Researcher: The target is an anti-sigma factor antagonist from Bacillota, possibly a single domain of it, and the binder is a nanobody, numbered sequentially along its chain.

Target sequence: MGLEILKKFDKDDNQWVVSPIGEIDIYTSDEFKNMLLQLVEEEGTDITIVGDSLEYIDSTGLGVLISILKKLKESNNTITITNIKPSIKKLLELTSLDKVFIIKE

Starting nanobody: QVQLQESGGGLVQAGGSLRLSCAASGSLSSDKSMGWYRQAPGKQRELVAHSNSRGEPYYADSVKGRFTISRDNAKNTVYLQMNSLKPEDTAVYYCNAIDNSDRYDSKDYWGQGTQVTVSS

Where is the site?

Modeller: It centres on the target's N-terminal strand, roughly L3 to F9, and takes in I21, loop residues such as E23 and E55, and acidic helix residues such as E31 and E42. The nanobody's CDR2 and CDR3 lie along the strand, with framework residues alongside. All structures and outcomes here come from computational prediction, and none is a laboratory measurement.

Researcher: The first trial is E56I, in CDR2, where the glutamate has no steady contact with the target. What happens?

Modeller: Predicted binding is essentially unchanged, so the starting design stays. The isoleucine only grazes target M1 and G2, probably too lightly to matter.

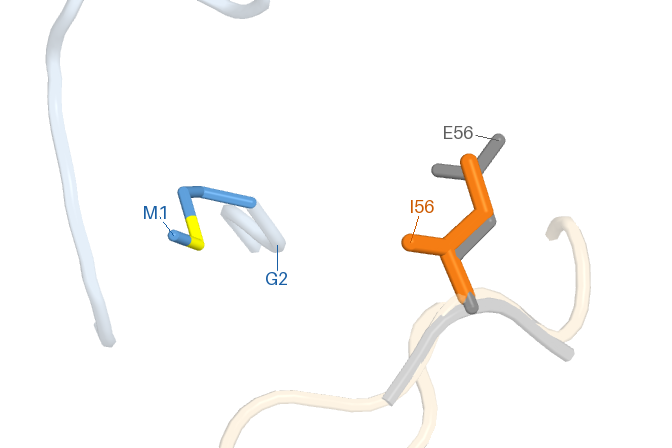
Close-up of E56I with target M1 and G2, showing the old side chain in gray, the new one in orange and target residues in blue. Dashes in these pictures mark polar contacts in a single prediction; the text goes by what most predictions agree on, which may be fewer bonds.

Researcher: What about S106N in CDR3? The serine rests against target L6 and hydrogen-bonds to the backbone of K7, partly through its own backbone.

Modeller: Predicted binding is improved, making this the best design so far. Asparagine keeps those interactions and also packs against target K7. Binder Y104 gains a backbone hydrogen bond with target F9, while binder N100 loses its bond to target I5. A closer fit along the strand may explain the gain.

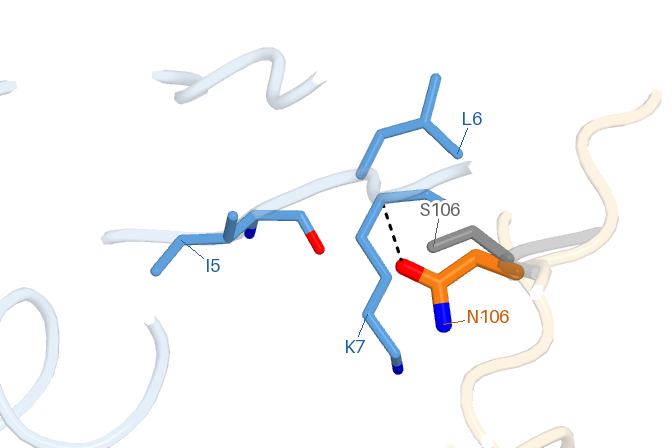
Close-up of S106N with target I5, L6 and K7.

Researcher: Next is N52D/Y58D in CDR2. N52 hydrogen-bonds to the backbone of target L3 and touches E4, while Y58 lies against target G22, E23 and E55.

Modeller: The pair is predicted to bind far worse and is dropped. No reliable binding pose emerges. Extra negative charge near the target's glutamates could be repulsive, but neither substitution can be blamed individually.

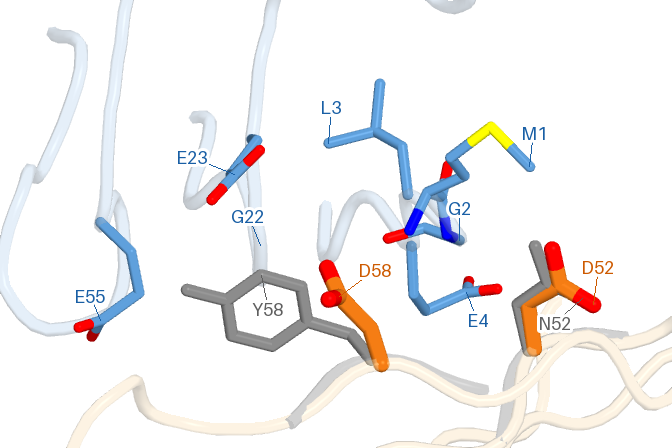
Close-up of N52D/Y58D laid onto the earlier design's pose, with target residues including L3, E4, E23 and E55.

Researcher: And D102S in CDR3, where the aspartate's backbone hydrogen-bonds to target K7?

Modeller: Predicted binding stays about level, and D102 remains. The serine makes no steady contact. Binder Y104 picks up target Q38 and L39 but loses its backbone bond with F9, and binder R103 loses its salt bridge to target E42. The gains and losses may cancel.

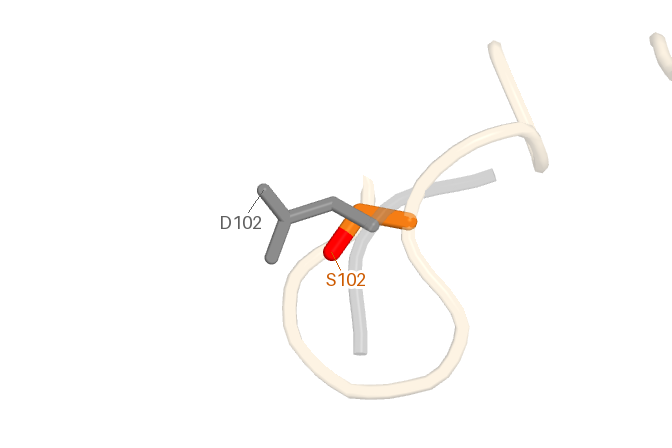
Close-up of D102S, with no target residue near enough to draw.

Researcher: How does N52S fare, replacing the asparagine that meets the backbone of target L3 and touches E4?

Modeller: Predicted binding is much weaker, so N52 stays. The variant has no dependable pose. Serine can hydrogen-bond too, but it may be too short to reach that backbone.

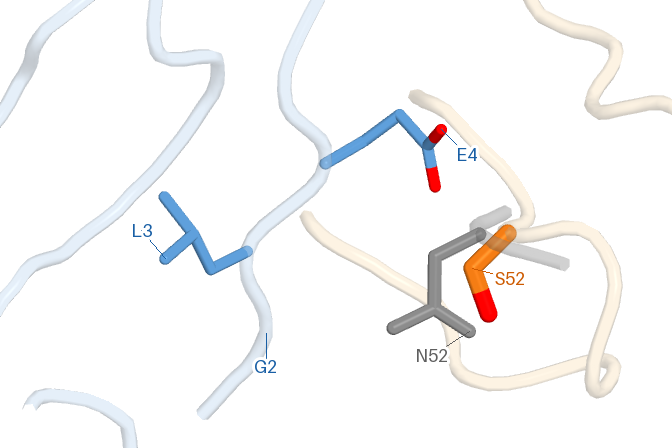
Close-up of N52S with target G2, L3 and E4.

Researcher: Now S53K/P57Q, both in CDR2. Binder S53 just brushes target E4, and P57 shares a backbone hydrogen bond with target G2.

Modeller: Together they are expected to hurt badly, and neither is kept. The complex cannot be placed with confidence. Losing proline's rigidity or adding a long lysine might disturb the loop, but this trial cannot separate the two.

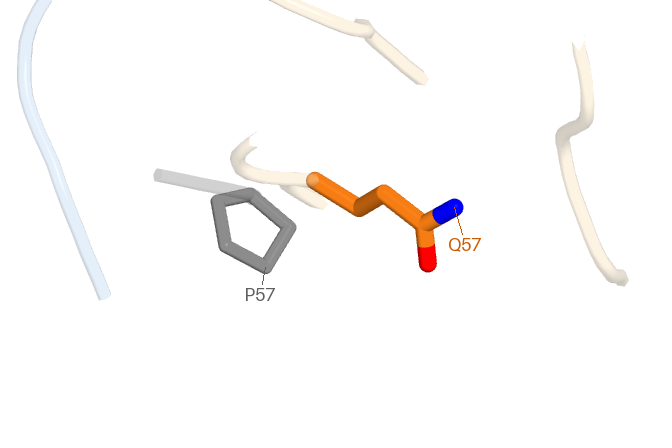
Close-up of P57Q, with no target residue near enough to draw.

Researcher: What does Y58I do? The tyrosine lies against target G22, E23 and E55.

Modeller: Predicted binding is stronger, and Y58I joins S106N in the best design so far. Isoleucine settles against target G2, L3 and I21 instead, and a compact hydrophobic side chain plausibly suits that nonpolar patch. Binder S53 gains a backbone hydrogen bond to target E4, and framework L47 meets the target's S53. The gain comes despite binder P57 losing its bond to target G2 and binder D61 nearing the like-charged target E55.

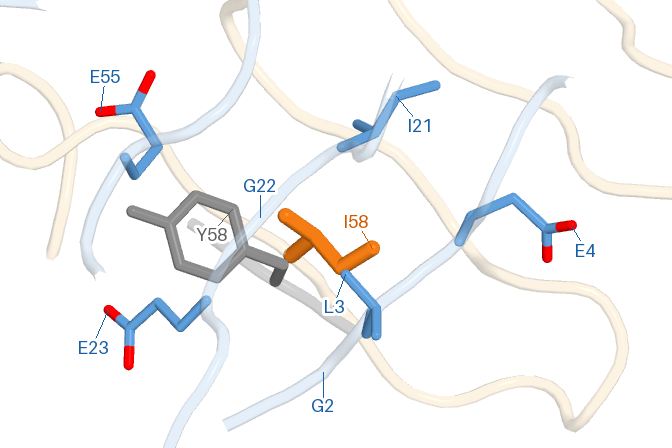
Close-up of Y58I with target residues including G2, L3, I21, E23 and E55.

Researcher: With I58 in place, N52S comes up again. The asparagine still bonds to the backbone of target L3 and touches E4.

Modeller: Predicted binding is again sharply reduced, and N52 is retained. This time there is a pose: serine only skims target E4, with no bond to L3, and binder L47 loses contact with target S53. That supports the idea that asparagine's reach helps anchor CDR2.

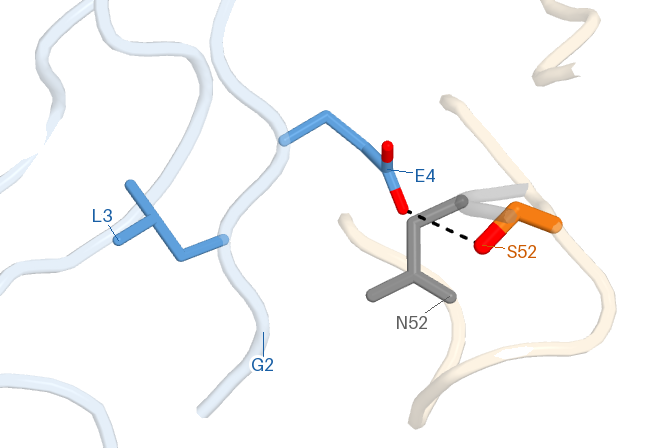
Close-up of N52S in the I58 design, with target G2, L3 and E4.

Researcher: Then S33G in CDR1, where the serine sits against target E4?

Modeller: Predicted binding hardly moves, so S33 stays. Glycine makes only faint contact, while binder H50 gains a hydrogen bond to target E4 and packing against I21. H50 may compensate, leaving the serine's hydroxyl dispensable.

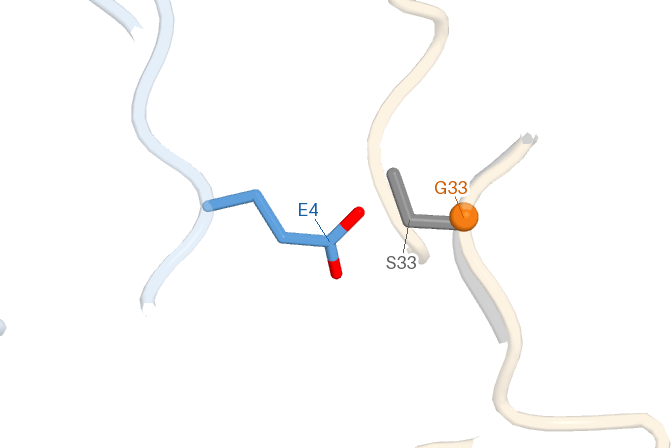
Close-up of S33G with target E4.

Researcher: What about I98M in CDR3? The isoleucine packs against target L6.

Modeller: It is predicted to bind much worse and is set aside. Methionine reaches both L6 and I21 on the target, but binder Y104 loses its contacts with target F9 and E43, and binder L47 leaves target S53. The longer, more flexible side chain may shift how the nanobody sits, though the contacts don't clearly explain so large a drop.

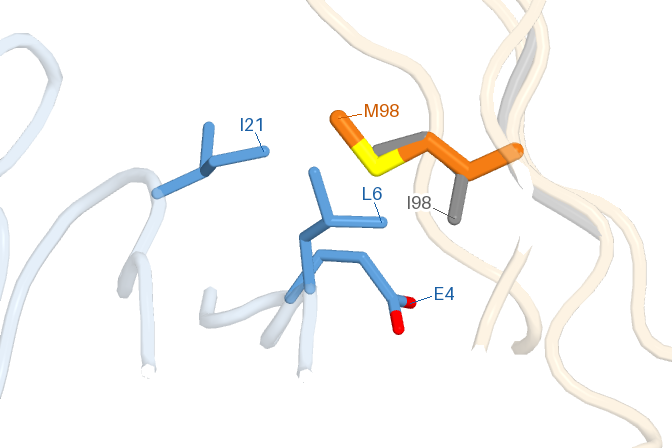
Close-up of I98M with target E4, L6 and I21.

Researcher: Back at the CDR1 serine that touches target E4, how does S33R do?

Modeller: Predicted binding is far weaker, and the serine remains. Arginine forms a salt bridge with E4, but binder N52, S53 and N100 all lose interactions with that glutamate. Since glycine is tolerated, the likely problem is bulk: arginine seems to displace neighbours worth more than its salt bridge.

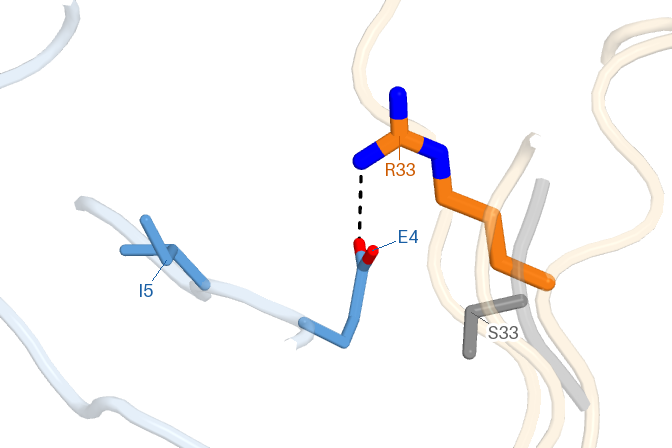
Close-up of S33R with target E4 and I5.

Researcher: Next is D102S/N106S in CDR3. D102 now only grazes target K7, while N106 lies against target L6 and K7 and bonds to the K7 backbone.

Modeller: The combination is predicted to bind better and becomes the best design so far, keeping I58 and returning position 106 to serine. S106 preserves the asparagine's contacts, and the backbones of binder S102 and Y104 hydrogen-bond to target K7. Binder N100 regains its bond to target I5, and binder S53 adds one to target E4. The loop may fit the strand better, but neither substitution earns the credit alone. Earlier, D102S was neutral and N106 was favored, so context appears to matter.

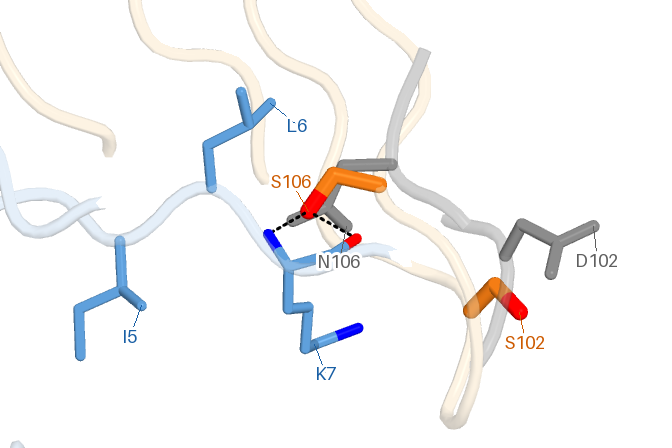
Close-up of D102S/N106S with target I5, L6 and K7.

Researcher: And S102Y, given that the serine's backbone bonds to target K7?

Modeller: There is no real change in predicted binding, and S102 stays. Tyrosine keeps the same bond, which needs no particular side chain, and its ring finds no new contact.

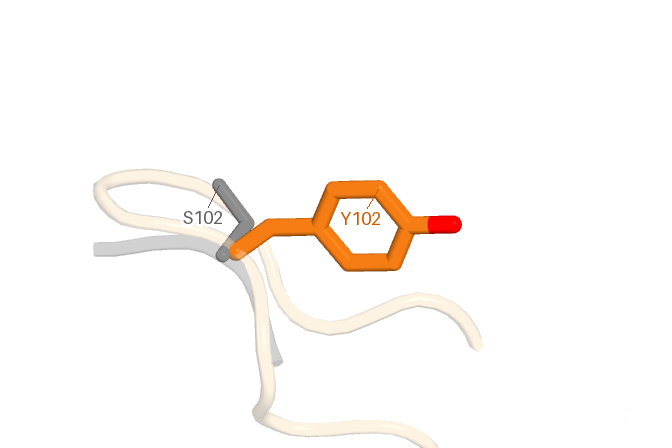
Close-up of S102Y, with no target residue near enough to draw.

Researcher: What about Y104N in CDR3? The tyrosine lies against target W16 and E42, hydrogen-bonds to E42, and reaches target K7 through its backbone.

Modeller: Predicted binding is about the same, so Y104 is left in place. Asparagine keeps only the backbone bond, and binder R103 loses its salt bridge to target E42, while binder N100 gains a bond to target K7. These outer contacts seem to matter less than the hold on the strand.

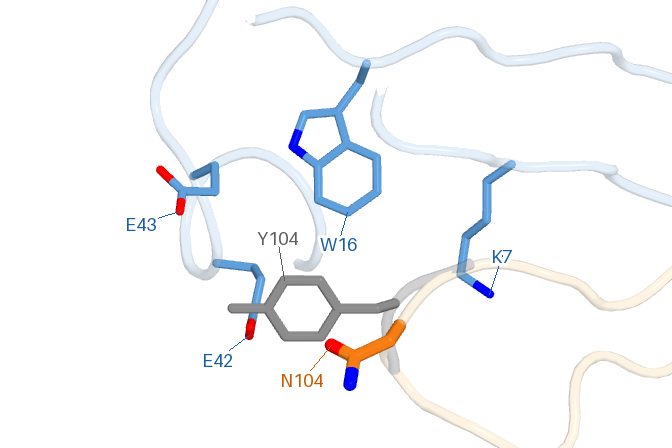
Close-up of Y104N with target K7, W16, E42 and E43.

Researcher: Now Y59V/S102T. Y59, in CDR2, lightly touches target E55, and S102 has its backbone bond to target K7.

Modeller: The pair leaves predicted binding roughly where it was and is not adopted. Valine brushes target M1 and threonine only skims target K7. Binder N100 gains a bond to K7, perhaps offsetting the one lost.

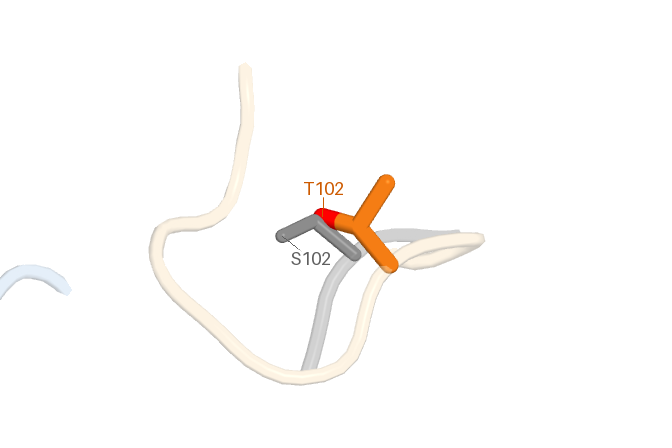
Close-up of S102T, with no target residue near enough to draw.

Researcher: How does N52F fare? The CDR2 asparagine hydrogen-bonds to the backbone of target L3.

Modeller: It is expected to hurt a great deal, so N52 stays. Phenylalanine contacts target G2, L3, E4 and I21, but its ring cannot supply that hydrogen bond. Framework Y37 loses its bond to target S53, and framework L47 loses target I21 and S53. As with serine, the missing anchor probably matters, and the ring may also push the framework away.

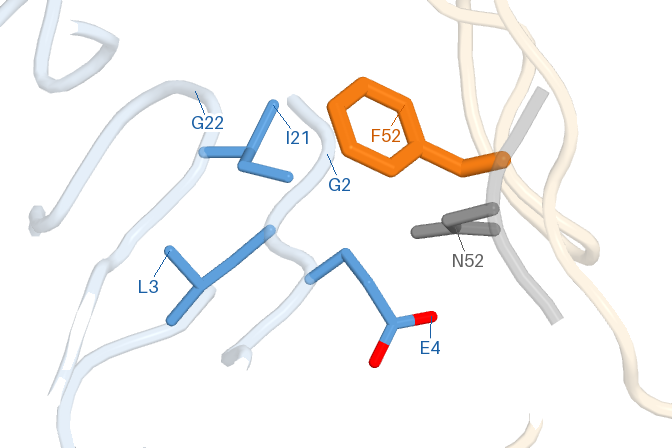
Close-up of N52F with target G2, L3, E4, I21 and G22.

Researcher: And E56L in CDR2, where the glutamate just brushes target G2?

Modeller: Predicted binding is effectively unchanged, and E56 remains. Leucine touches G2 just as lightly, and binder Y104 regains contact with target F9. As with isoleucine, there seems to be little here for a hydrophobic side chain to bury.

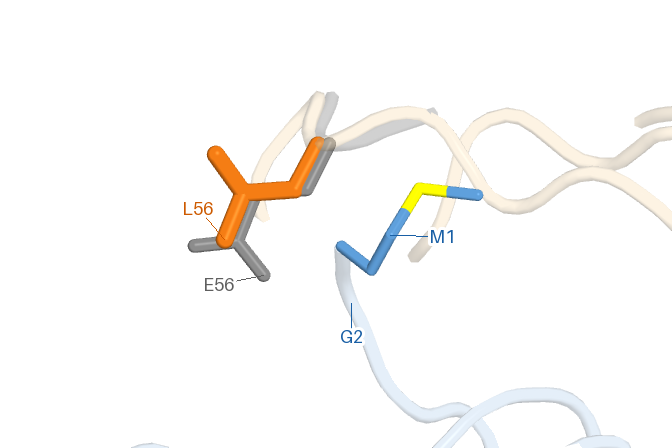
Close-up of E56L with target M1 and G2.

Researcher: Which design is best overall?

Modeller: The one carrying Y58I/D102S relative to the start. It is predicted to bind far better than the starting nanobody, with a confidently modelled interface.

Final nanobody: QVQLQESGGGLVQAGGSLRLSCAASGSLSSDKSMGWYRQAPGKQRELVAHSNSRGEPIYADSVKGRFTISRDNAKNTVYLQMNSLKPEDTAVYYCNAIDNSSRYDSKDYWGQGTQVTVSS

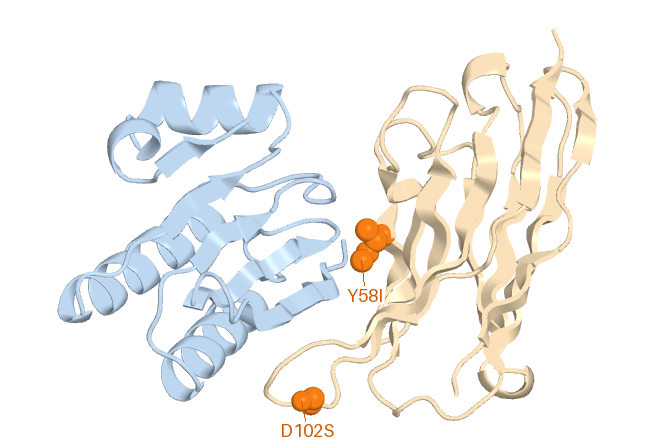
The whole final complex, with the target in pale blue, the binder in pale orange and side chains that differ from the start as orange spheres.

Researcher: So what does this target want from a binder?

Modeller: The predictions favor a close fit along its N-terminal strand. At binder position 52 they favor asparagine, bonding to the backbone of target L3. They favor isoleucine at 58, against target G2, L3 and I21, and at 98, against target L6. Position 33 is best kept small, leaving room for binder S53 and N100 to bond to target E4. CDR3 follows the backbone of target I5 to F9, with a small polar side chain at 106 and serine at 102 in the best combination.

Framework Y37 and L47 meet target S53, and binder R54, K64 and R103 pair with target E31, E23 and E42, though none of these binder positions is varied here. Binder positions 56, 102 and 104 tolerate the single substitutions tried.

The predictions argue against serine or phenylalanine at 52, arginine at 33, methionine at 98, and the pairs N52D/Y58D and S53K/P57Q. An extra salt bridge or broader hydrophobic contact is not expected to pay here if it costs the surrounding hydrogen bonds and packing.